Reshaping a nanobody against a helix-turn-helix protein

The surface this nanobody covers is made of short stretches of helix and the loops beside them, and it belongs to a helix-turn-helix domain-containing protein from Alphaproteobacteria. Every verdict on binding here comes from a predicted interface, and the structures too are computed rather than measured.

Target sequence: MDGAVARAVKLINDGALDAESVVSLAMRLGISSRHLARLFERYVGATPRQLAKTLRVQRAKRLLDAGGRTMTDIAFQAGFGSLRRFNAAFAEFYGRAPSSLRAKKNRG

Starting nanobody: QVQLQESGGGLVQAGGSLRLSCAASGTTDIITLMGWYRQAPGKERELVAGISRGGSTMYADSVKSRFTISRDNAKNTVYLQMNSLKPEDTAVYYCAATLLGRPGVLYWGQGTQVTVSS

This is the structural model for those sequences.
Amino acid sequence: MDGAVARAVKLINDGALDAESVVSLAMRLGISSRHLARLFERYVGATPRQLAKTLRVQRAKRLLDAGGRTMTDIAFQAGFGSLRRFNAAFAEFYGRAPSSLRAKKNRG
Amino acid sequence: QVQLQESGGGLVQAGGSLRLSCAASGTTDIITLMGWYRQAPGKERELVAGISRGGSTMYADSVKSRFTISRDNAKNTVYLQMNSLKPEDTAVYYCAATLLGRPGVLYWGQGTQVTVSS
Repeated sequence: MDGAVARAVKLINDGALDAESVVSLAMRLGISSRHLARLFERYVGATPRQLAKTLRVQRAKRLLDAGGRTMTDIAFQAGFGSLRRFNAAFAEFYGRAPSSLRAKKNRG
Repeated sequence: QVQLQESGGGLVQAGGSLRLSCAASGTTDIITLMGWYRQAPGKERELVAGISRGGSTMYADSVKSRFTISRDNAKNTVYLQMNSLKPEDTAVYYCAATLLGRPGVLYWGQGTQVTVSS
């Protein structure tokens, strides 16, 4: 699988679910959201929203590691629609708050 | 290449209001996030407010309840209504956006000056 799943994964990697719903994404691909969900279960092993969330958290981690940004700024640039969602997703993936992972100035 | 054009800046007395606008052009790509940053002299640029294509908003604590962000997706335009302005809101305000296909990459406008006199 190929065409539809590959296109969906690429679009999600490119930030599609930061802009639109899964239903809208499926419609752009010419399939139902139910069919897209089945393809993701079969070929990806995660839902489209879970993939999008993973990618946002990974972007946020890179921004956090680079330093010099507030948590709200990191959430925005990483593609989260709210600080609450950012904090929740980050804690889910890393087991702790984003501020607890920020490099200390003394560790240089 | 996407171009962001801010307007609406200026001089205003403390307690006053301004409305900033930013129109995006020069792209057929979907604009995922839009927002406003500001930079006062000698300070780092900071996010003021952000809005997703679906309407979810984020605000810096310093501007909550005084500023309102909104967007018109058909016009690729974001707005910042700034009420109850204070001298500490004085800064250059920059429009920012992300594009579908370039997640995590911010595109910037030229900036518009907002000066709040006491």

Residues are numbered sequentially along each chain, without an antibody numbering scheme. At the start, the binder's framework residues Tyr37 and Leu47, with Leu33 in CDR1 and Met58 in CDR2, gather around target Phe76. CDR3 reaches target Asp14 to Ala16, Arg59 and Gln77, while binder Thr32 and Arg53 meet target Ala19. Each candidate makes one or more swaps in the best design so far and is compared with it.

Is complex formation favoured by G50K together with G101D? It is predicted to be disfavoured, and no reliable pose emerges. Binder Gly50 in CDR2 lies at the edge of target Phe76, and Gly101 in CDR3 forms a backbone-to-backbone hydrogen bond with target Asp14. A lysine may crowd the ring, or an aspartate may repel Asp14, but the effects cannot be separated. The starting design stays.

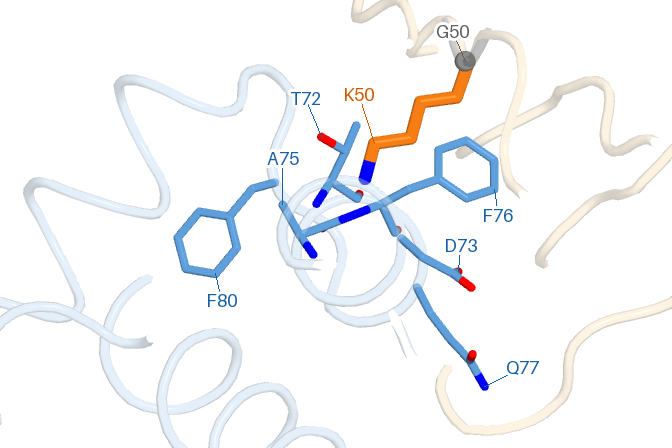
G50K laid onto the earlier pose near target Asp73, Phe76 and Gln77, with the old side chain gray, the new one orange and target residues blue. Each close-up shows one of several predicted models, with close polar atoms joined by dashes; a bond that most other predictions lack is treated as absent in the text.

Does L100F make the binder hold the target more tightly or more loosely? Neither; it is predicted to bind about as well. Leu100 in CDR3 rests against target Asp14, Gly15 and Ala16, and phenylalanine keeps those neighbours while also reaching target Leu11. The added hydrophobic contact brings no clear gain, and the swap is set aside.

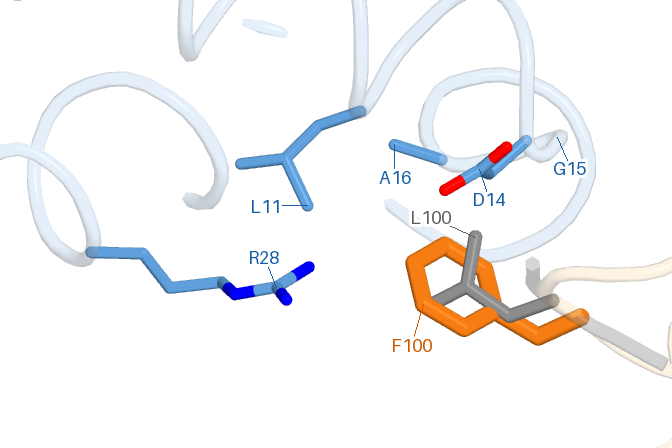
L100F beside target Leu11, Asp14, Gly15 and Ala16.

Does M34Y raise binding? It does, in the prediction, and this becomes the best design so far. The CDR1 residue only grazes target Phe76 as either methionine or tyrosine. Elsewhere, binder Tyr37 gains a hydrogen bond to target Gln77, Gly104 loses its own, and Met58 leaves target Ala75. These contacts do not clearly explain the gain; the ring may act indirectly, by supporting the binding loops.

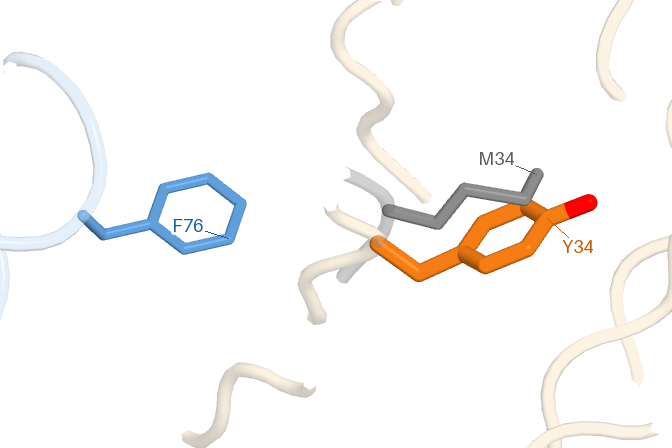
M34Y next to target Phe76.

Should Y34M with G101R be kept or cut? Cut; predicted binding worsens sharply, and the complex cannot be placed with confidence. One swap undoes the helpful tyrosine. The other puts a long, charged side chain where the binder's backbone meets target Asp14. Arginine might seem a natural partner for aspartate, but that backbone bond may depend on glycine's flexibility.

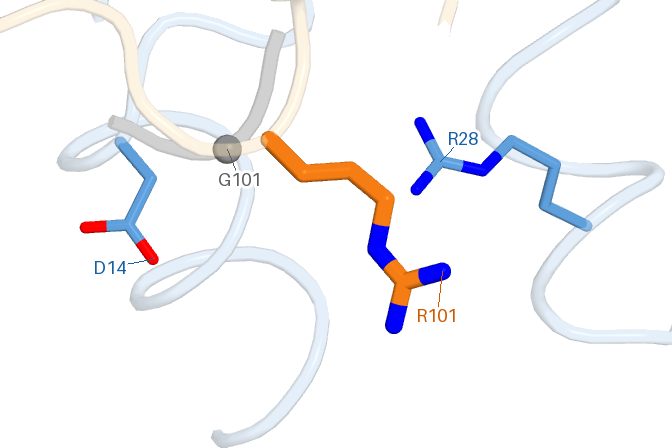
G101R near target Asp14 and Arg28.

Do Y34I, M58L, Y59K and G104A make a better binder? No, the candidate is predicted to bind worse and is dropped. In CDR2, Leu58 gains target Ala75 and Leu83 but gives up Gly81, while position 59 still only brushes target Thr72. In CDR3, Ala104 touches target Gln77 and forms a backbone hydrogen bond with it, as binder Tyr37 loses its bond there. Ile34 stays marginal to target Phe76. Losing the ring at 34 may outweigh the new contacts, though no swap is isolated.

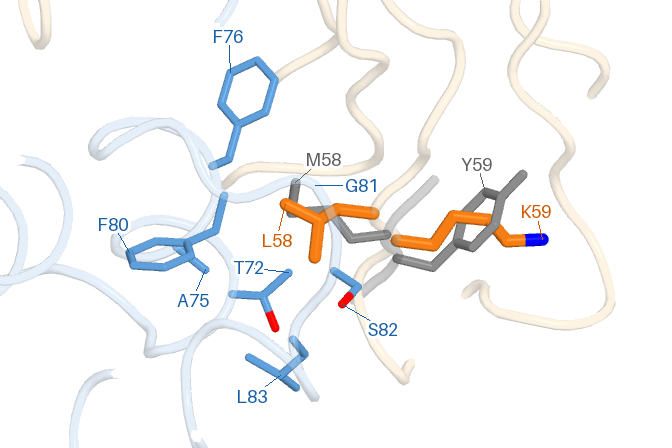
M58L and Y59K near target Thr72, Ala75, Phe76, Ser82 and Leu83.

Is the complex favoured by T32V with G35R? It is strongly disfavoured in the prediction, with no dependable pose, so neither CDR1 swap stays. Binder Thr32 leans on target Ala19, and valine keeps its shape while removing its hydroxyl. Gly35 sits at the margin of target Phe76, where a bulky, charged arginine seems the likelier problem.

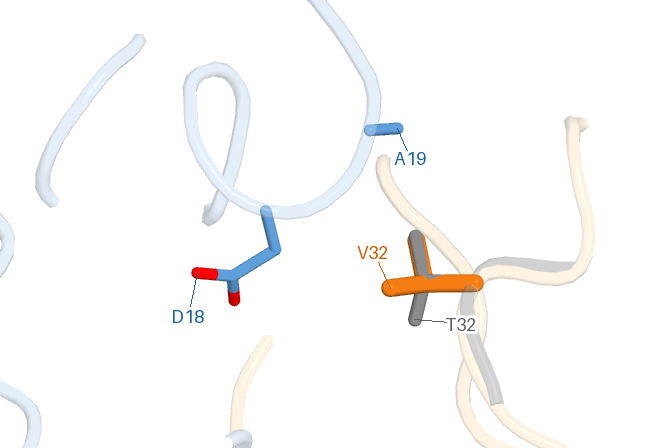
T32V laid onto the earlier pose beside target Asp18 and Ala19.

Do L33T, Y34L, R53V and L100Y tighten or loosen binding? They are predicted to loosen it greatly, leaving no trustworthy pose, and are discarded. Before the swaps, binder Leu33 touches target Phe76 and Gly79, Leu100 touches target Gly15 and Ala16, and Tyr34 and Arg53 skim target Phe76 and Ala19 respectively. The candidate adds polar groups at two hydrophobic contacts and removes the ring at 34, and any of these could contribute.

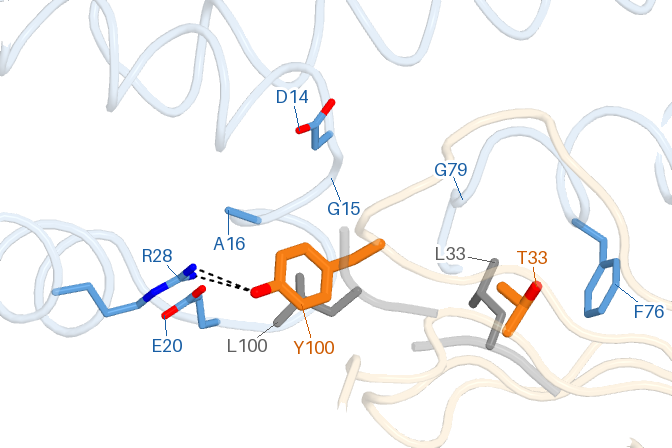
L100Y and L33T with target Gly15, Ala16, Phe76 and Gly79.

Does G50I raise binding? It does not; predicted binding falls steeply, no convincing pose remains, and glycine stays. With a single swap, the cause is easier to locate. Binder Gly50 probably leaves room for target Phe76, which would explain why both hydrophobic isoleucine and the earlier charged lysine appear in candidates that lose their pose.

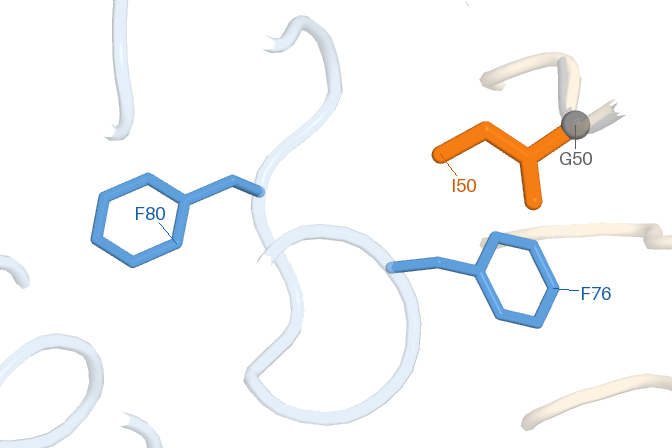
G50I laid onto the earlier pose beside target Phe76 and Phe80.

Is L33A one to keep or to cut? Keep; predicted binding improves, making this the best design so far. Alanine retains the contact with target Phe76 and gives up target Gly79. Binder Met58 regains target Ala75, while Tyr37 loses its hydrogen bond to target Gln77. A small nonpolar side chain may let the binder settle more comfortably around the ring.

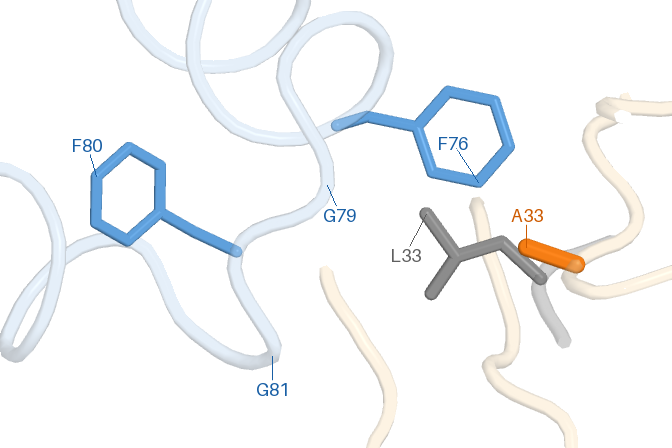
L33A beside target Phe76, Gly79, Phe80 and Gly81.

Do D29S, M58I, L100F and V105E improve the binder? Yes, predicted binding goes up, and all four are carried forward. Binder Ile58 keeps target Thr72, Phe76 and Ser82, trading Ala75 and Gly81 for hydrophobic Leu83. Phe100 adds target Leu11 and Asp14 to its contacts. Position 29 in CDR1 has no lasting contact before or after, and position 105 in CDR3 remains at the fringe of target Gln77. Better hydrophobic fit is plausible, but no swap can claim the credit, especially as L100F alone was neutral.

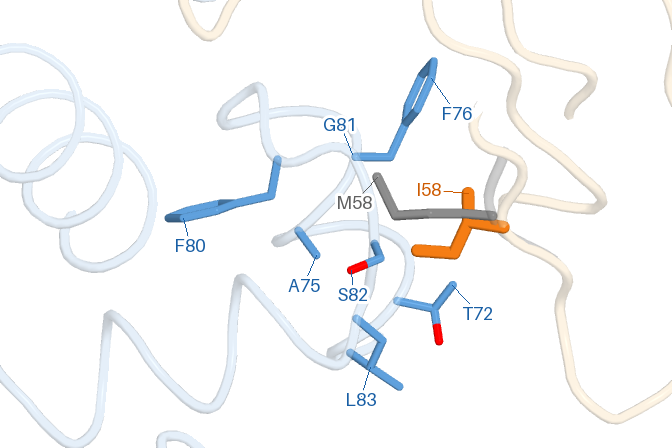
M58I among target Thr72, Ala75, Phe76, Ser82 and Leu83.

Is complex formation favoured by T32G? It is predicted to be strongly disfavoured, so threonine stays. Glycine loses the contact with target Ala19, and binder Phe100 also slips off target Leu11. Thr32 may therefore both touch the target and steady the neighbouring loops, which a flexible residue with no side chain would do poorly.

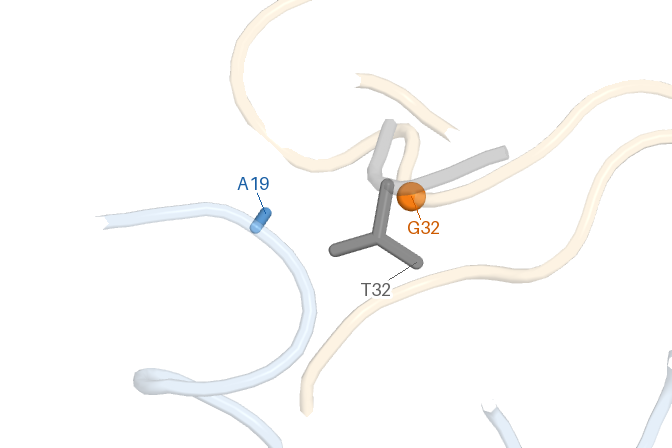
T32G near target Ala19.

Does the Y34H candidate bind more tightly or more loosely? Neither; its predicted binding is about the same, and tyrosine is retained. Histidine, like tyrosine, makes only glancing contact with target Phe76. This fits the idea that a flat ring serves binder position 34 better than an aliphatic chain, with no particular need for the tyrosine hydroxyl.

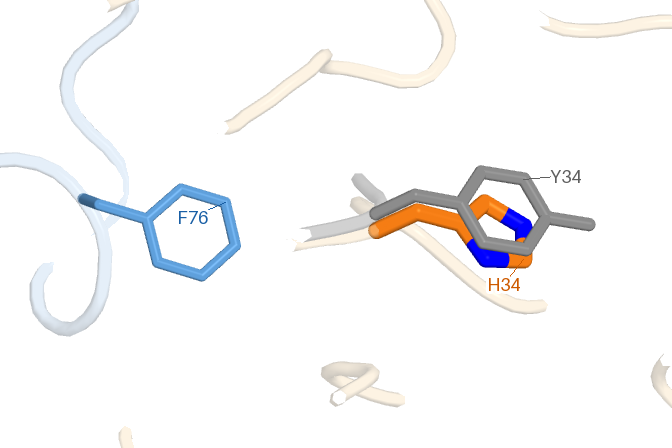
Y34H next to target Phe76.

Do S56D, I58A, F100L and P103R raise binding? They do not; they lower it greatly in the prediction and leave the pose unresolved. The smaller side chains at binder positions 58 and 100 probably surrender contact with target Leu83 and Leu11. Charges also replace CDR2's Ser56, against target Gly81, and CDR3's Pro103, against target Asp14 and Arg59. The blame cannot be divided, and all four are dropped.

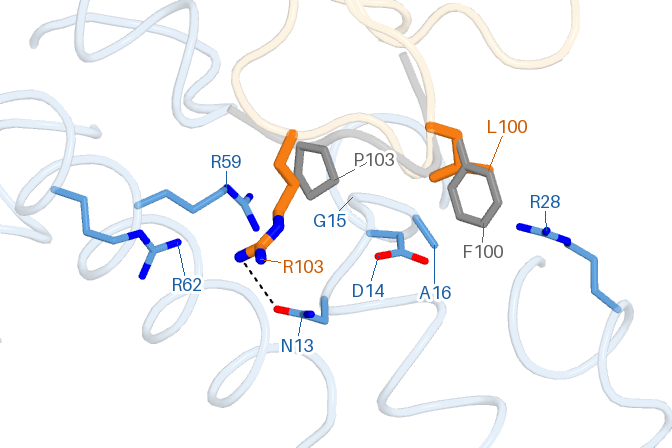
F100L and P103R near target Asp14, Gly15, Ala16 and Arg59.

Should R53E with F100L be kept or cut? Cut; predicted binding worsens. Binder Glu53 still touches target Ala19, as arginine did, but brings negative charge toward a stretch containing target Asp18. Leu100 keeps target Gly15 and Ala16 and loses Leu11 and Asp14. Since leucine and phenylalanine performed alike earlier, the charge reversal may matter, although the ring could count for more in this later design.

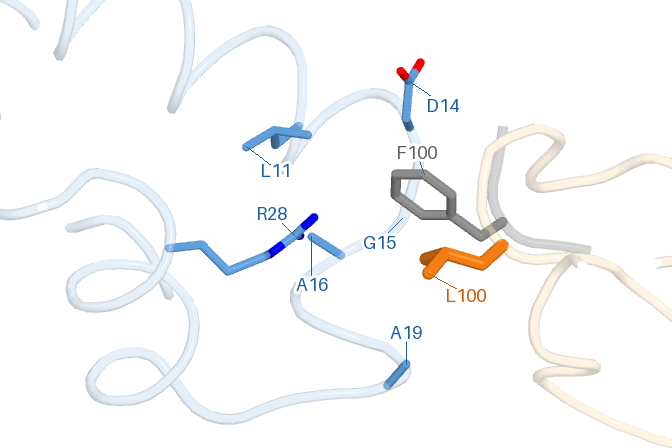
F100L with target Leu11, Asp14, Gly15, Ala16 and Ala19.

Do S52N and T98I help the binder? Yes, predicted binding goes up, and this is now the best design so far. Thr98 in CDR3 only skirts target Phe76 and Gln77, whereas isoleucine sits against both. In CDR2, Ser52 has no persistent contact, and asparagine just reaches target Asp18 and Gly81. Extra nonpolar surface against the ring is the likelier explanation, but the swaps are not tested apart.

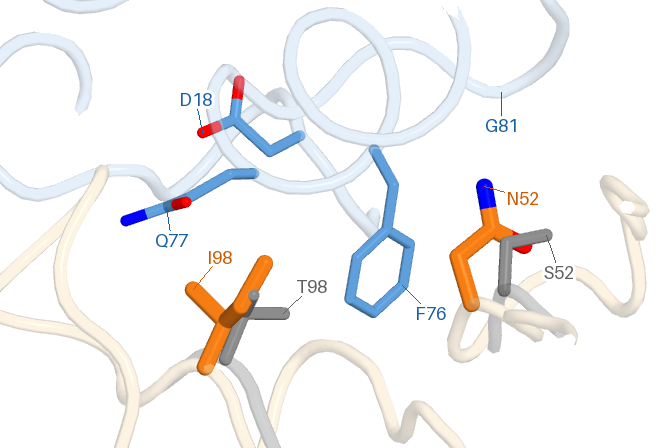
T98I and S52N with target Asp18, Phe76, Gln77 and Gly81.

Is the complex favoured by I51L, G54D, F100I and G101D? It is heavily disfavoured in the prediction, and none is kept. Binder Ile100 holds only target Ala16, and Asp101 loses the backbone hydrogen bond to target Asp14. In CDR2, Asp54 loses glycine's faint contact with target Ala19, while position 51 stays peripheral to target Phe76. Binder Gly104 loses its bond to target Gln77. New hydrogen bonds from binder Tyr37 to target Gln77 and from Asn52 to the backbone of target Phe80 apparently cannot offset the weakened CDR3 grip.

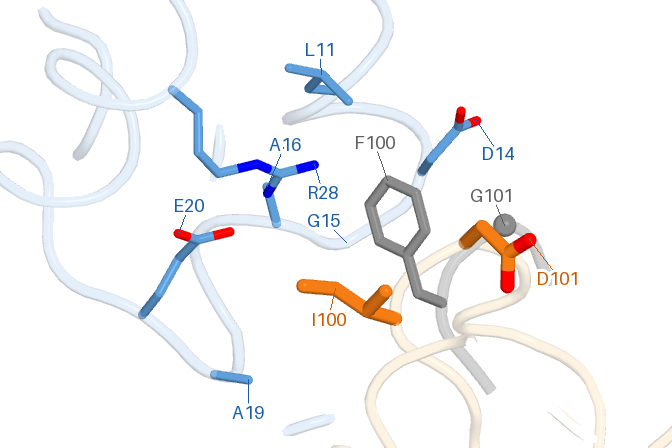
F100I and G101D near target Leu11, Asp14, Gly15 and Ala16.

Do I58R, Y59K, F100W and E105W tighten or loosen binding? They are predicted to loosen it severely, with no credible pose, and are rejected. Binder Arg58 puts a charge where isoleucine meets target Phe76 and Leu83, and Trp100 may be too large for the surface at target Leu11 to Ala16. Binder positions 59 and 105 had only slight contact with target Thr72 and Gln77 respectively. The individual effects remain unknown.

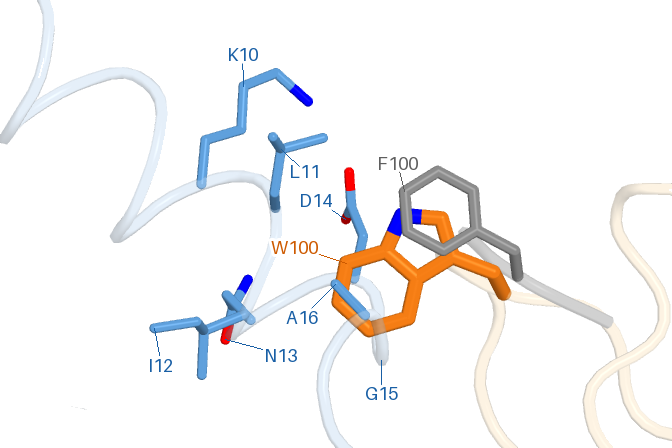
F100W laid onto the earlier pose near target Leu11, Asp14, Gly15 and Ala16.

Does P103R on its own raise binding? It does not; predicted binding drops, and proline stays. Arginine keeps the contacts with target Asp14 and Arg59, and adds a salt bridge to target Asp18 and a hydrogen bond to the backbone of target Ala78. However, its positive charge lies close to target Arg59. Binder Thr32 and Arg53 leave target Ala19 as Asn52 moves onto it, and Tyr37 replaces Gly104 in bonding to target Gln77. Repulsion and the loss of proline's rigidity probably outweigh the new polar contacts.

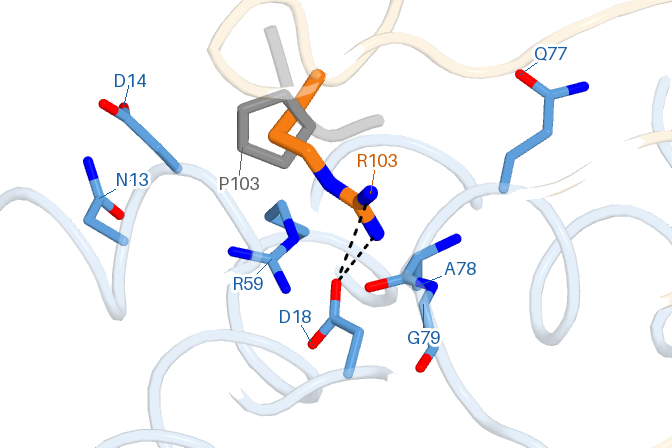
P103R among target Asp14, Asp18, Arg59 and Ala78.

The best design overall carries D29S, L33A, M34Y, S52N, M58I, T98I, L100F and V105E. It is predicted to bind far better than the starting nanobody, with a confidently modelled interface.

Final nanobody: QVQLQESGGGLVQAGGSLRLSCAASGTTSIITAYGWYRQAPGKERELVAGINRGGSTIYADSVKSRFTISRDNAKNTVYLQMNSLKPEDTAVYYCAAILFGRPGELYWGQGTQVTVSS

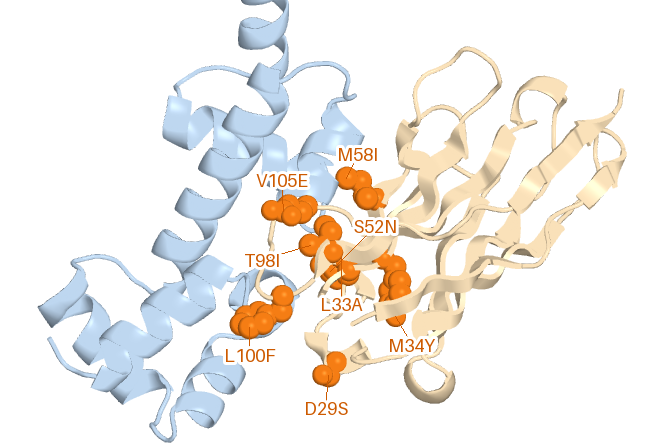
The whole final complex, with the target pale blue, the binder pale orange and the side chains that differ from the start as orange spheres.

The predictions favour a close, largely nonpolar surround for target Phe76. Binder Tyr37 and Leu47 provide the framework's share, with Tyr37 also hydrogen bonding to target Asp73. Position 33 does better with alanine than leucine, position 50 is best left as glycine, and position 34 prefers a ring such as tyrosine or histidine. Isoleucines at 58 and 98 complete this patch, though each arrives alongside other swaps.

Along target Leu11 to Ala19, the predictions favour keeping binder Thr32, a hydrophobic residue such as phenylalanine at 100, and Pro103 next to target Arg59. They also support keeping Gly101 for its backbone bond to target Asp14, although its replacements are only tested in combination. The things to avoid are bulk at binder position 50, a missing side chain at 32 and positive charge at 103, and probably large or charged residues at 35 and 101. An extra hydrogen bond or salt bridge is no assurance of better predicted binding when it comes at the cost of the existing fit.